# Designing a minibinder for minor tail protein H

The target is minor tail protein H from Escherichia coli.

Target sequence: MERQEDRAHAALLALETELRTLEKHSGVNEKISQQRRDLWEAESQYVVLKEAATKRQLSEQEKSLLAHEKETLEYKRQLAELGDKIEHQKRLNELAQQAARFEQQQSAKQAAISAKARGLTDRQAQRESEEQRLREVYGDNPAALAKATSH

Starting binder: MSEERKREILREMAEILERALRRARARGRFAGATPEKQMRVAERVAREAGFTAEEIERAFRRL

In silico complex, binder last:
């Protein structure tokens, strides 16, 4: 028929395709690769095209799209599998970076705690050294120091 | 395009949207798409098809 009618049918197909894409693959909480989204859209498009074919005659463009369904979906499935692997590896790298930053922060906190404890221990050692001038034993007790600054 | 034909197309879009909203309600808490997201998609597609905001609002008001 006329171009206006083809455009109207295209708009209706686009709407149904997009709504089915939201429904068919809804509930996925993980970050999804673009290749996986492309596959979902193609799957929805073919479902909508097949349903339309039961109700009206498809345009030549629509027939051409449907004729290549099997090859197109197989290709997009392969891309989606690769995209999923890439997204998974990106997530693993991000987690490794987060773990490294967390451990660096913990190491810095422990070093600060140890340095502060060592400063306090040094002041106590000075006071004890002044008192010990009357006694005999001179020197810091490493075991007592280590226990006072315990990790 | 005649005004009558425009109303027919928008009515068909509203029916598609209504069916999608009904399917999502039937799934309850397992629905991934919210009614707000479904409505936004429908409004965008209708705007891209050349309908005015007033025409779209009137057609989708009942939903």
């Amino acid at each position: 028929m006329e171009r206006q009618e083809d455009r109207a049918h295209a708009a209706l197909l686009a709407l149904e395709t997009e709504l089915r894409t939201l429904e068919k693959h809804s509930g996925v909480n993980e970050k999804i690769s673009q290749q996986r989204r492309d596959l979902w859209e193609a799957e929805s498009q073919y479902v909508v095209l097949k349903e339309a074919a039961t109700k009206r005659q498809l345009s030549e463009q629509e027939k051409s799209l449907l004729a290549h369904e099997k090859e197109t979906l197989e290709y997009k499935r392969q891309l989606a599998e690769l995209g999923d692997k890439i997204e998974h590896q990106k997530r693993l790298n991000e987690l490794a970076q987060q773990a490294a930053r967390f451990e660096q922060q913990q190491s810095a906190k422990q070093a600060a705690i140890s340095a502060k404890a060592r400063g306090l221990t040094d002041r106590q050692a000075q006071r004890e050294s002044e008192e010990q001038r009357l006694r005999e034993v001179y020197g810091d007790n490493p075991a007592a120091l280590a226990k006072a600054t315990s990790h | 395009m005649s005004e009558e034909r425009k109303r027919e197309i928008l009515r068909e879009m509203a029916e598609i949207l209504e069916r999608a909203l009904r399917r999502a309600r039937a799934r309850g808490r397992f629905a991934g798409a919210t009614p707000e997201k479904q409505m936004r998609v429908a409004e965008r597609v209708a705007r891209e098809a050349g309908f005015t905001a007033e025409e779209i609002e009137r057609a989708f008001r009942r939903l």

All structures and binding outcomes here are computer predictions, not measurements.

## 1. Positions 13 and 33

Problem: Do phenylalanine in place of the binder's Met13 and methionine in place of Ala33 make for firmer predicted binding?

Solution: No, about equally firm, so the starting binder remains the parent sequence. Phe13, in helix 1, covers the target's Ala11, Leu12 and Leu15 as methionine does. Loop residue Met33 reaches beyond target Leu22 to Glu23 and Ser26, but binder Gly32 loses its hydrogen bond to Ser26.

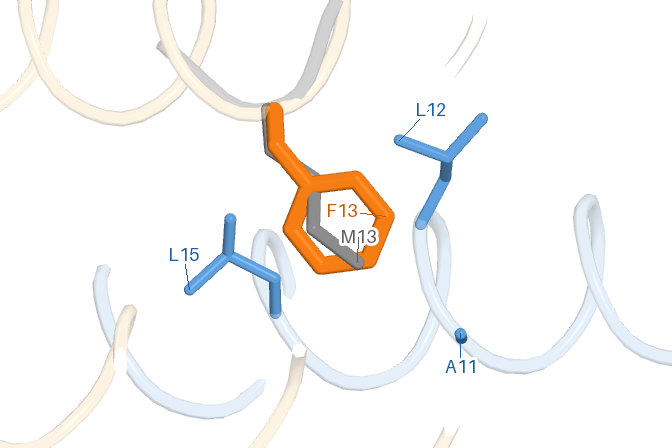
Phenylalanine in place of Met13 beside Ala11, Leu12 and Leu15, with the old side chain gray, the new one orange and target residues blue. In every panel, a dashed line is a polar contact in that particular model; a bond that most other predictions lack is treated as absent in the text.

## 2. Positions 19 and 42

Problem: What happens to binding with glutamine in place of Arg19 and serine in place of Ala42?

Solution: Predicted binding stays put, and neither substitution is kept. Both positions are peripheral: Arg19 only grazes target Glu16, Gln19 makes no lasting contact, and either residue at 42 merely brushes target Leu15.

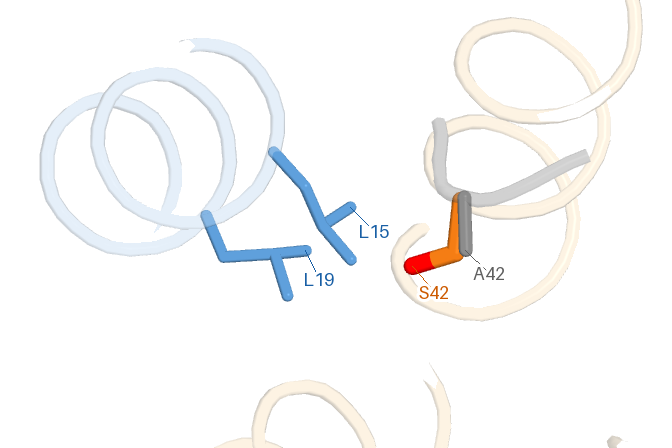
Serine in place of Ala42, with target Leu15 and Leu19.

## 3. Positions 1 and 5

Problem: Do lysine in place of Met1 and valine in place of Arg5 reduce affinity?

Solution: No, predicted affinity is essentially unchanged, and the parent sequence stays. The mutant gives up Met1's faint touch on target Gln4 and Arg5's salt bridge with target Glu5, suggesting that this end of the binder contributes little.

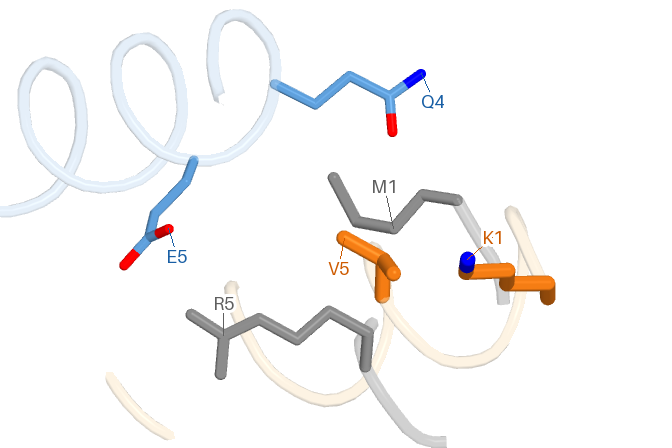
Valine in place of Arg5 and lysine in place of Met1, with target Gln4 and Glu5.

## 4. Positions 20 and 33

Problem: Give a verdict on glutamine in place of Ala20 with glutamate in place of Ala33: tighter, looser or the same?

Solution: Looser, by prediction, so both are dropped. Gln20 still meets target Leu19, and Glu33 adds Ser26 to its Leu22 contact, while binder Gly32 loses its hydrogen bond. Polar groups against these leucines may be costly to bury.

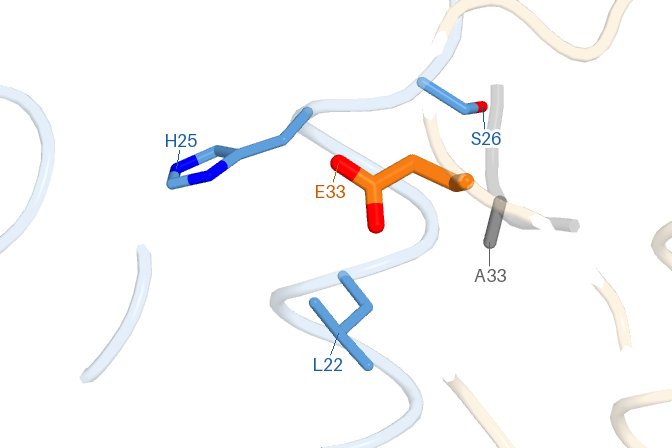
Glutamate in place of Ala33, with target Leu22, His25 and Ser26.

## 5. Positions 30 and 33

Problem: Is the target held more firmly with methionine in place of Phe30 and phenylalanine in place of Ala33?

Solution: No, the modelled hold is similar, and the parent sequence stands. Neither residue at 30 engages the target steadily. Phe33 trades target Leu22 for Ser26, so extra bulk seems just to relocate the contact.

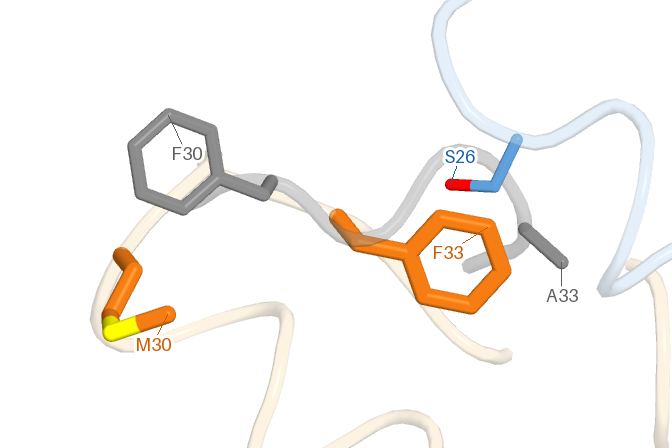
Phenylalanine in place of Ala33 and methionine in place of Phe30 near target Ser26, with the old binder overlaid on the new pose.

## 6. Positions 31 and 49

Problem: Suppose we put leucine in place of Ala31 and methionine in place of Ala49. What happens to binding?

Solution: Predicted binding increases, and this mutant becomes the parent sequence. In helix 2, Met49 rests against target Ala11, which Ala49 hardly reaches, while binder Met13 loses that contact. Leu31 brings a light new touch on target Ser26 and Gly27. Longer hydrophobic side chains plausibly fill space beside these small residues, though either substitution could be responsible.

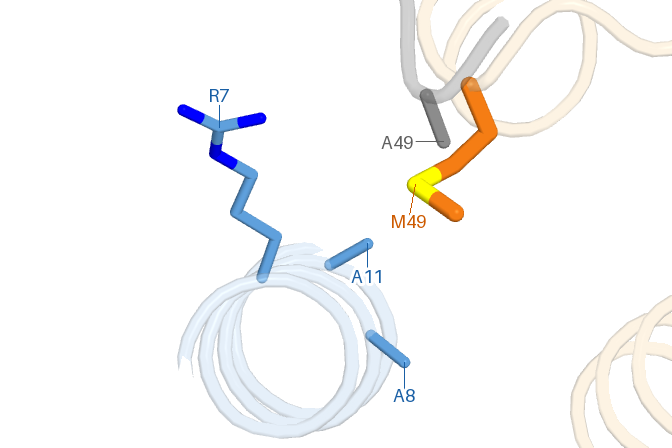
Methionine in place of Ala49, with target Arg7, Ala8 and Ala11.

## 7. Positions 23 and 41

Problem: Does alanine in place of both Arg23 and Val41 reduce affinity?

Solution: Yes, predicted affinity falls sharply, and the mutant is discarded. Arg23's salt bridge to target Glu23 disappears, as does Val41's packing against target Glu18 and Leu19, and the binder shifts position. Relieving Arg23's proximity to the like-charged target Arg20 apparently cannot compensate.

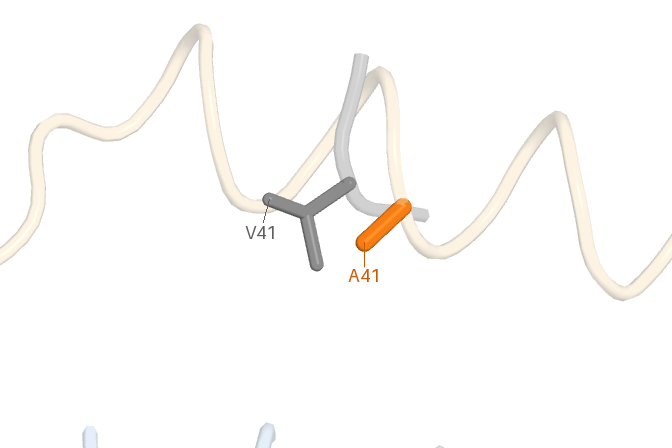
Alanine in place of Val41, with the old binder overlaid on the new pose and no target residue close enough to draw.

## 8. Positions 37 and 38

Problem: Tighter, looser or the same with aspartate in place of Lys37 and phenylalanine in place of Gln38?

Solution: Tighter in the model, giving a new parent sequence. Asp37 touches target Leu22 as lysine does. Where Gln38 meets only target Leu19, Phe38 spans Leu19, Leu22 and Glu23, and binder Leu31 gains a backbone hydrogen bond to Ser26. An aromatic ring over exposed leucines is the likely explanation, although it is not tested alone.

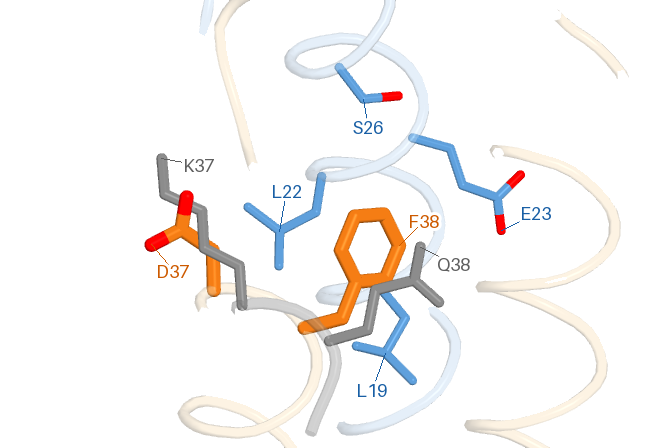
Phenylalanine in place of Gln38 and aspartate in place of Lys37, with target Leu19, Leu22, Glu23 and Ser26.

## 9. Positions 27 and 31

Problem: Do asparagine in place of Arg27 and proline in place of Leu31 give a firmer hold?

Solution: No, the predicted hold is weaker, so neither stays. Short Asn27 loses arginine's hydrogen bonds to target Ser26. Proline, which has no backbone NH, keeps contact with target Asn29 but loses Leu31's backbone bond to Ser26 and its packing on Val28.

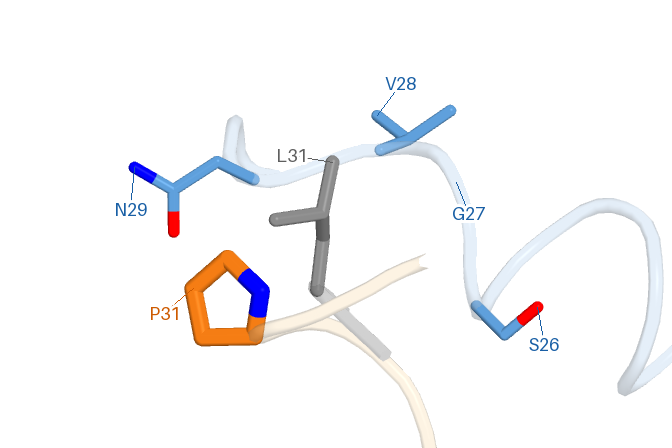
Proline in place of Leu31, with target Ser26, Gly27, Val28 and Asn29.

## 10. Positions 18 and 39

Problem: How does binding respond to aspartate in place of the binder's Glu18 and phenylalanine in place of Met39?

Solution: Computed binding holds steady, and the parent sequence is retained. Neither helical position has a lasting target contact before or after.

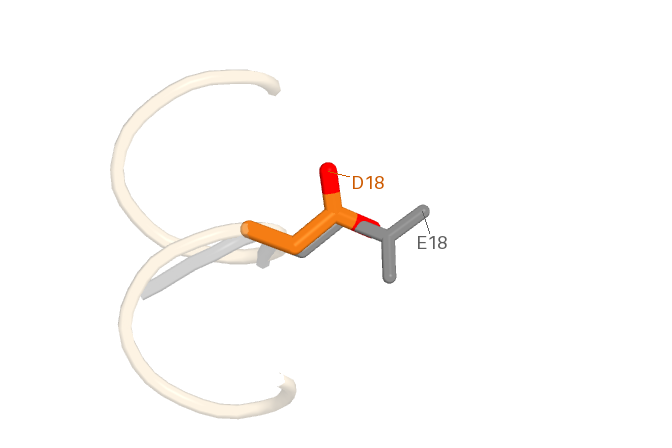
Aspartate in place of binder Glu18, with no target residue near enough to show.

## 11. Positions 18 and 45

Problem: Do aspartate in place of the binder's Glu18 and alanine in place of Val45 lower affinity?

Solution: No, expected affinity is about the same, and neither is adopted. Asp18 again stays clear of the target. Ala45 still reaches target Leu15, so valine's extra methyl groups seem dispensable.

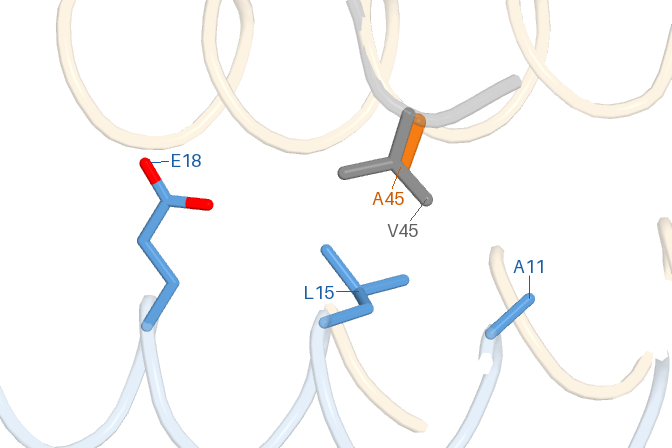
Alanine in place of Val45, with target Ala11, Leu15 and Glu18.

## 12. Positions 24 and 32

Problem: What is the verdict on arginine in place of Ala24 and alanine in place of Gly32?

Solution: Much the same predicted binding, so the parent sequence stays. Arg24 loses alanine's faint contact with target Glu23 and Ser26. Ala32 keeps the backbone bond to target His25 and packs against it, but loses the bond to Val28. Gains and losses around the loop may cancel.

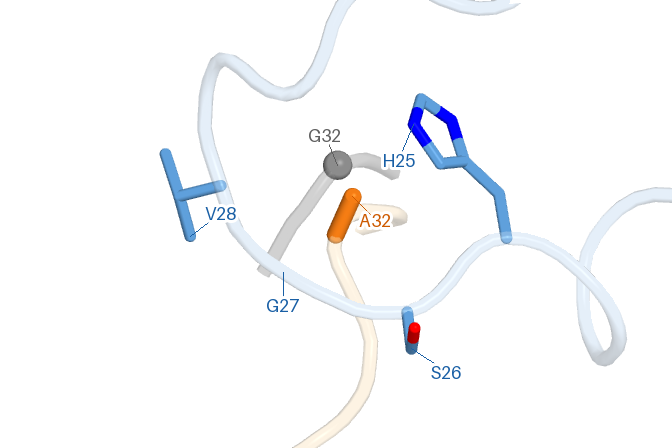
Alanine in place of Gly32, with target His25, Ser26, Gly27 and Val28.

## 13. Positions 27 and 38

Problem: Is binding firmer with glutamine in place of Arg27 and tryptophan in place of Phe38?

Solution: No, it is predicted to be less firm, and the mutant is set aside. Trp38 preserves phenylalanine's contacts and adds target Ser26, but Gln27 only skims Ser26, without arginine's hydrogen bonds. That loss may be the cause, or the larger ring may crowd its neighbors: binder Ala33 and Val41 also lose contacts.

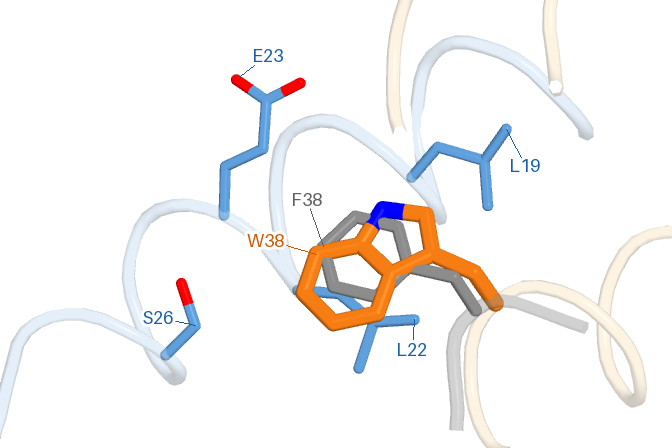
Tryptophan in place of Phe38, with target Leu19, Leu22, Glu23 and Ser26.

## 14. Positions 17 and 30

Problem: What follows from methionine in place of Leu17 and serine in place of Phe30?

Solution: Predicted binding decreases steeply, and both are dropped. Met17 scarcely reaches target Leu19, which Leu17 packs against. Ser30 adds a hydrogen bond to target Ser26, but binder Gly32 loses its backbone bonds to His25 and Val28. A bulky residue at 30 may brace the loop.

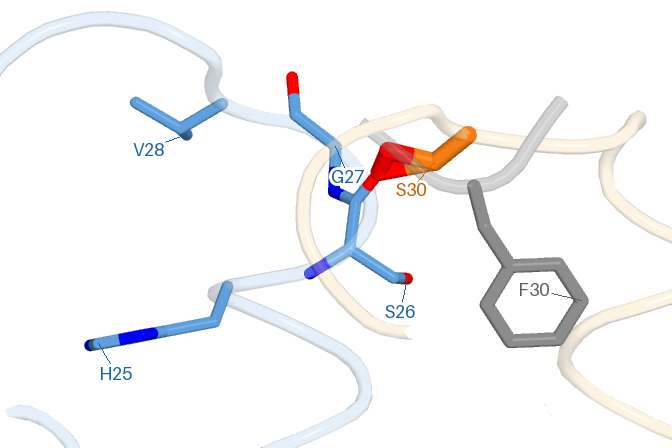
Serine in place of Phe30, with target His25, Ser26, Gly27 and Val28.

## 15. Positions 12 and 38

Problem: Do arginine in place of Glu12 and leucine in place of Phe38 reduce affinity?

Solution: Yes, modelled affinity drops greatly, so the parent sequence stands. Arg12 lies against target Leu12 as glutamate does, whereas Leu38 keeps target Leu19 but loses Leu22 and Glu23. This suggests that position 38 needs a broad ring, though the charge reversal could also contribute.

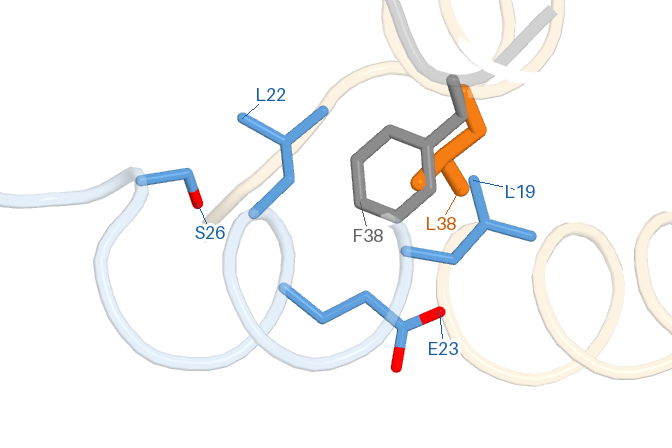
Leucine in place of Phe38, with target Leu19, Leu22, Glu23 and Ser26.

## 16. Positions 45 and 57

Problem: Tighter, looser or the same with arginine in place of both Val45 and Glu57?

Solution: Tighter, by prediction, and the mutant becomes the parent sequence. Arg45 keeps valine's contact with target Leu15, adds Ala14 and forms a salt bridge with target Glu18. Its hydrocarbon stem and charged tip suit this mixed surface. Position 57, in helix 3, makes no stable contact either way, so Arg45 is the likelier contributor.

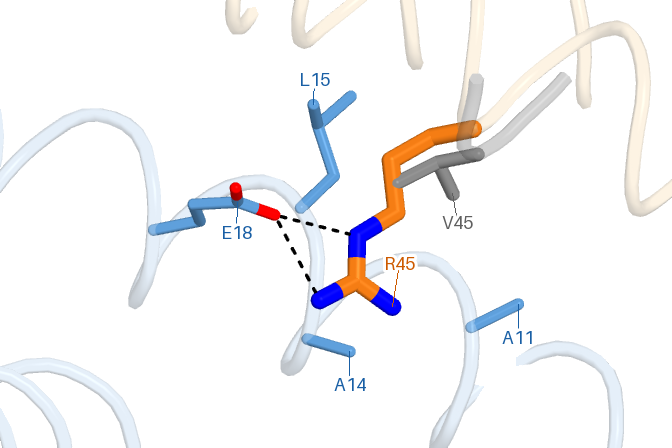
Arginine in place of Val45, with target Ala11, Ala14, Leu15 and Glu18.

## 17. Positions 27 and 33

Problem: Do serine in place of Arg27 and histidine in place of Ala33 bind the target more firmly?

Solution: No, less firmly in the model, and neither is kept. His33 replaces alanine's packing on target His25 and Ser26 with hydrogen bonds to the backbone of Leu22, His25 and Gly27. However, binder Ser27 and Leu31 lack the parent sequence's bonds to Ser26, which may matter more.

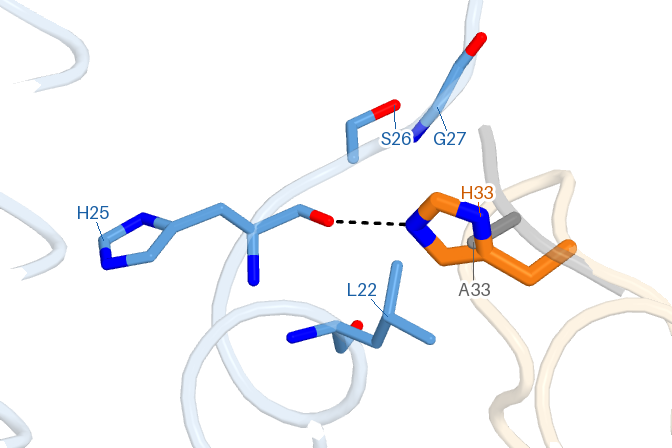
Histidine in place of Ala33, with target Leu22, His25, Ser26 and Gly27.

## What this target wants

The best design is mutant 16, which carries Leu31, Asp37, Phe38, Arg45, Met49 and Arg57. It has a confidently modelled interface and is predicted to bind far better than the starting binder.

Final sequence: MSEERKREILREMAEILERALRRARARGRFLGATPEDFMRVAERRAREMGFTAEEIRRAFRRL

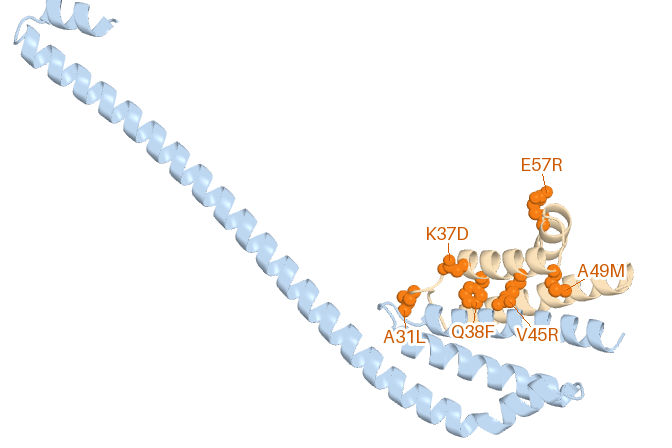
The final complex, with the target pale blue, the binder pale orange and substituted side chains as orange spheres.

The predictions favor hydrophobic cover along the target helix: binder Met13 and Ile16 on Leu15, Leu17 and Ala20 on Leu19, Phe38 and Val41 across Leu19 and Leu22, and Met49 on Ala11. Beside that strip they favor arginines, at 44 and 45 for target Glu18 and at 23 for target Glu23.

At the helix's end, they favor Arg27 hydrogen bonding to target Ser26, with binder Phe30, Leu31 and Gly32 forming a loop that pairs with the target's backbone. Every mutant lacking Arg27 fares worse.

Since substitutions come in pairs, individual blame is uncertain, but the predictions argue against shrinking positions 23, 27, 38 or 41, and against glutamine at 20, serine at 30, proline at 31, and glutamate or histidine at 33.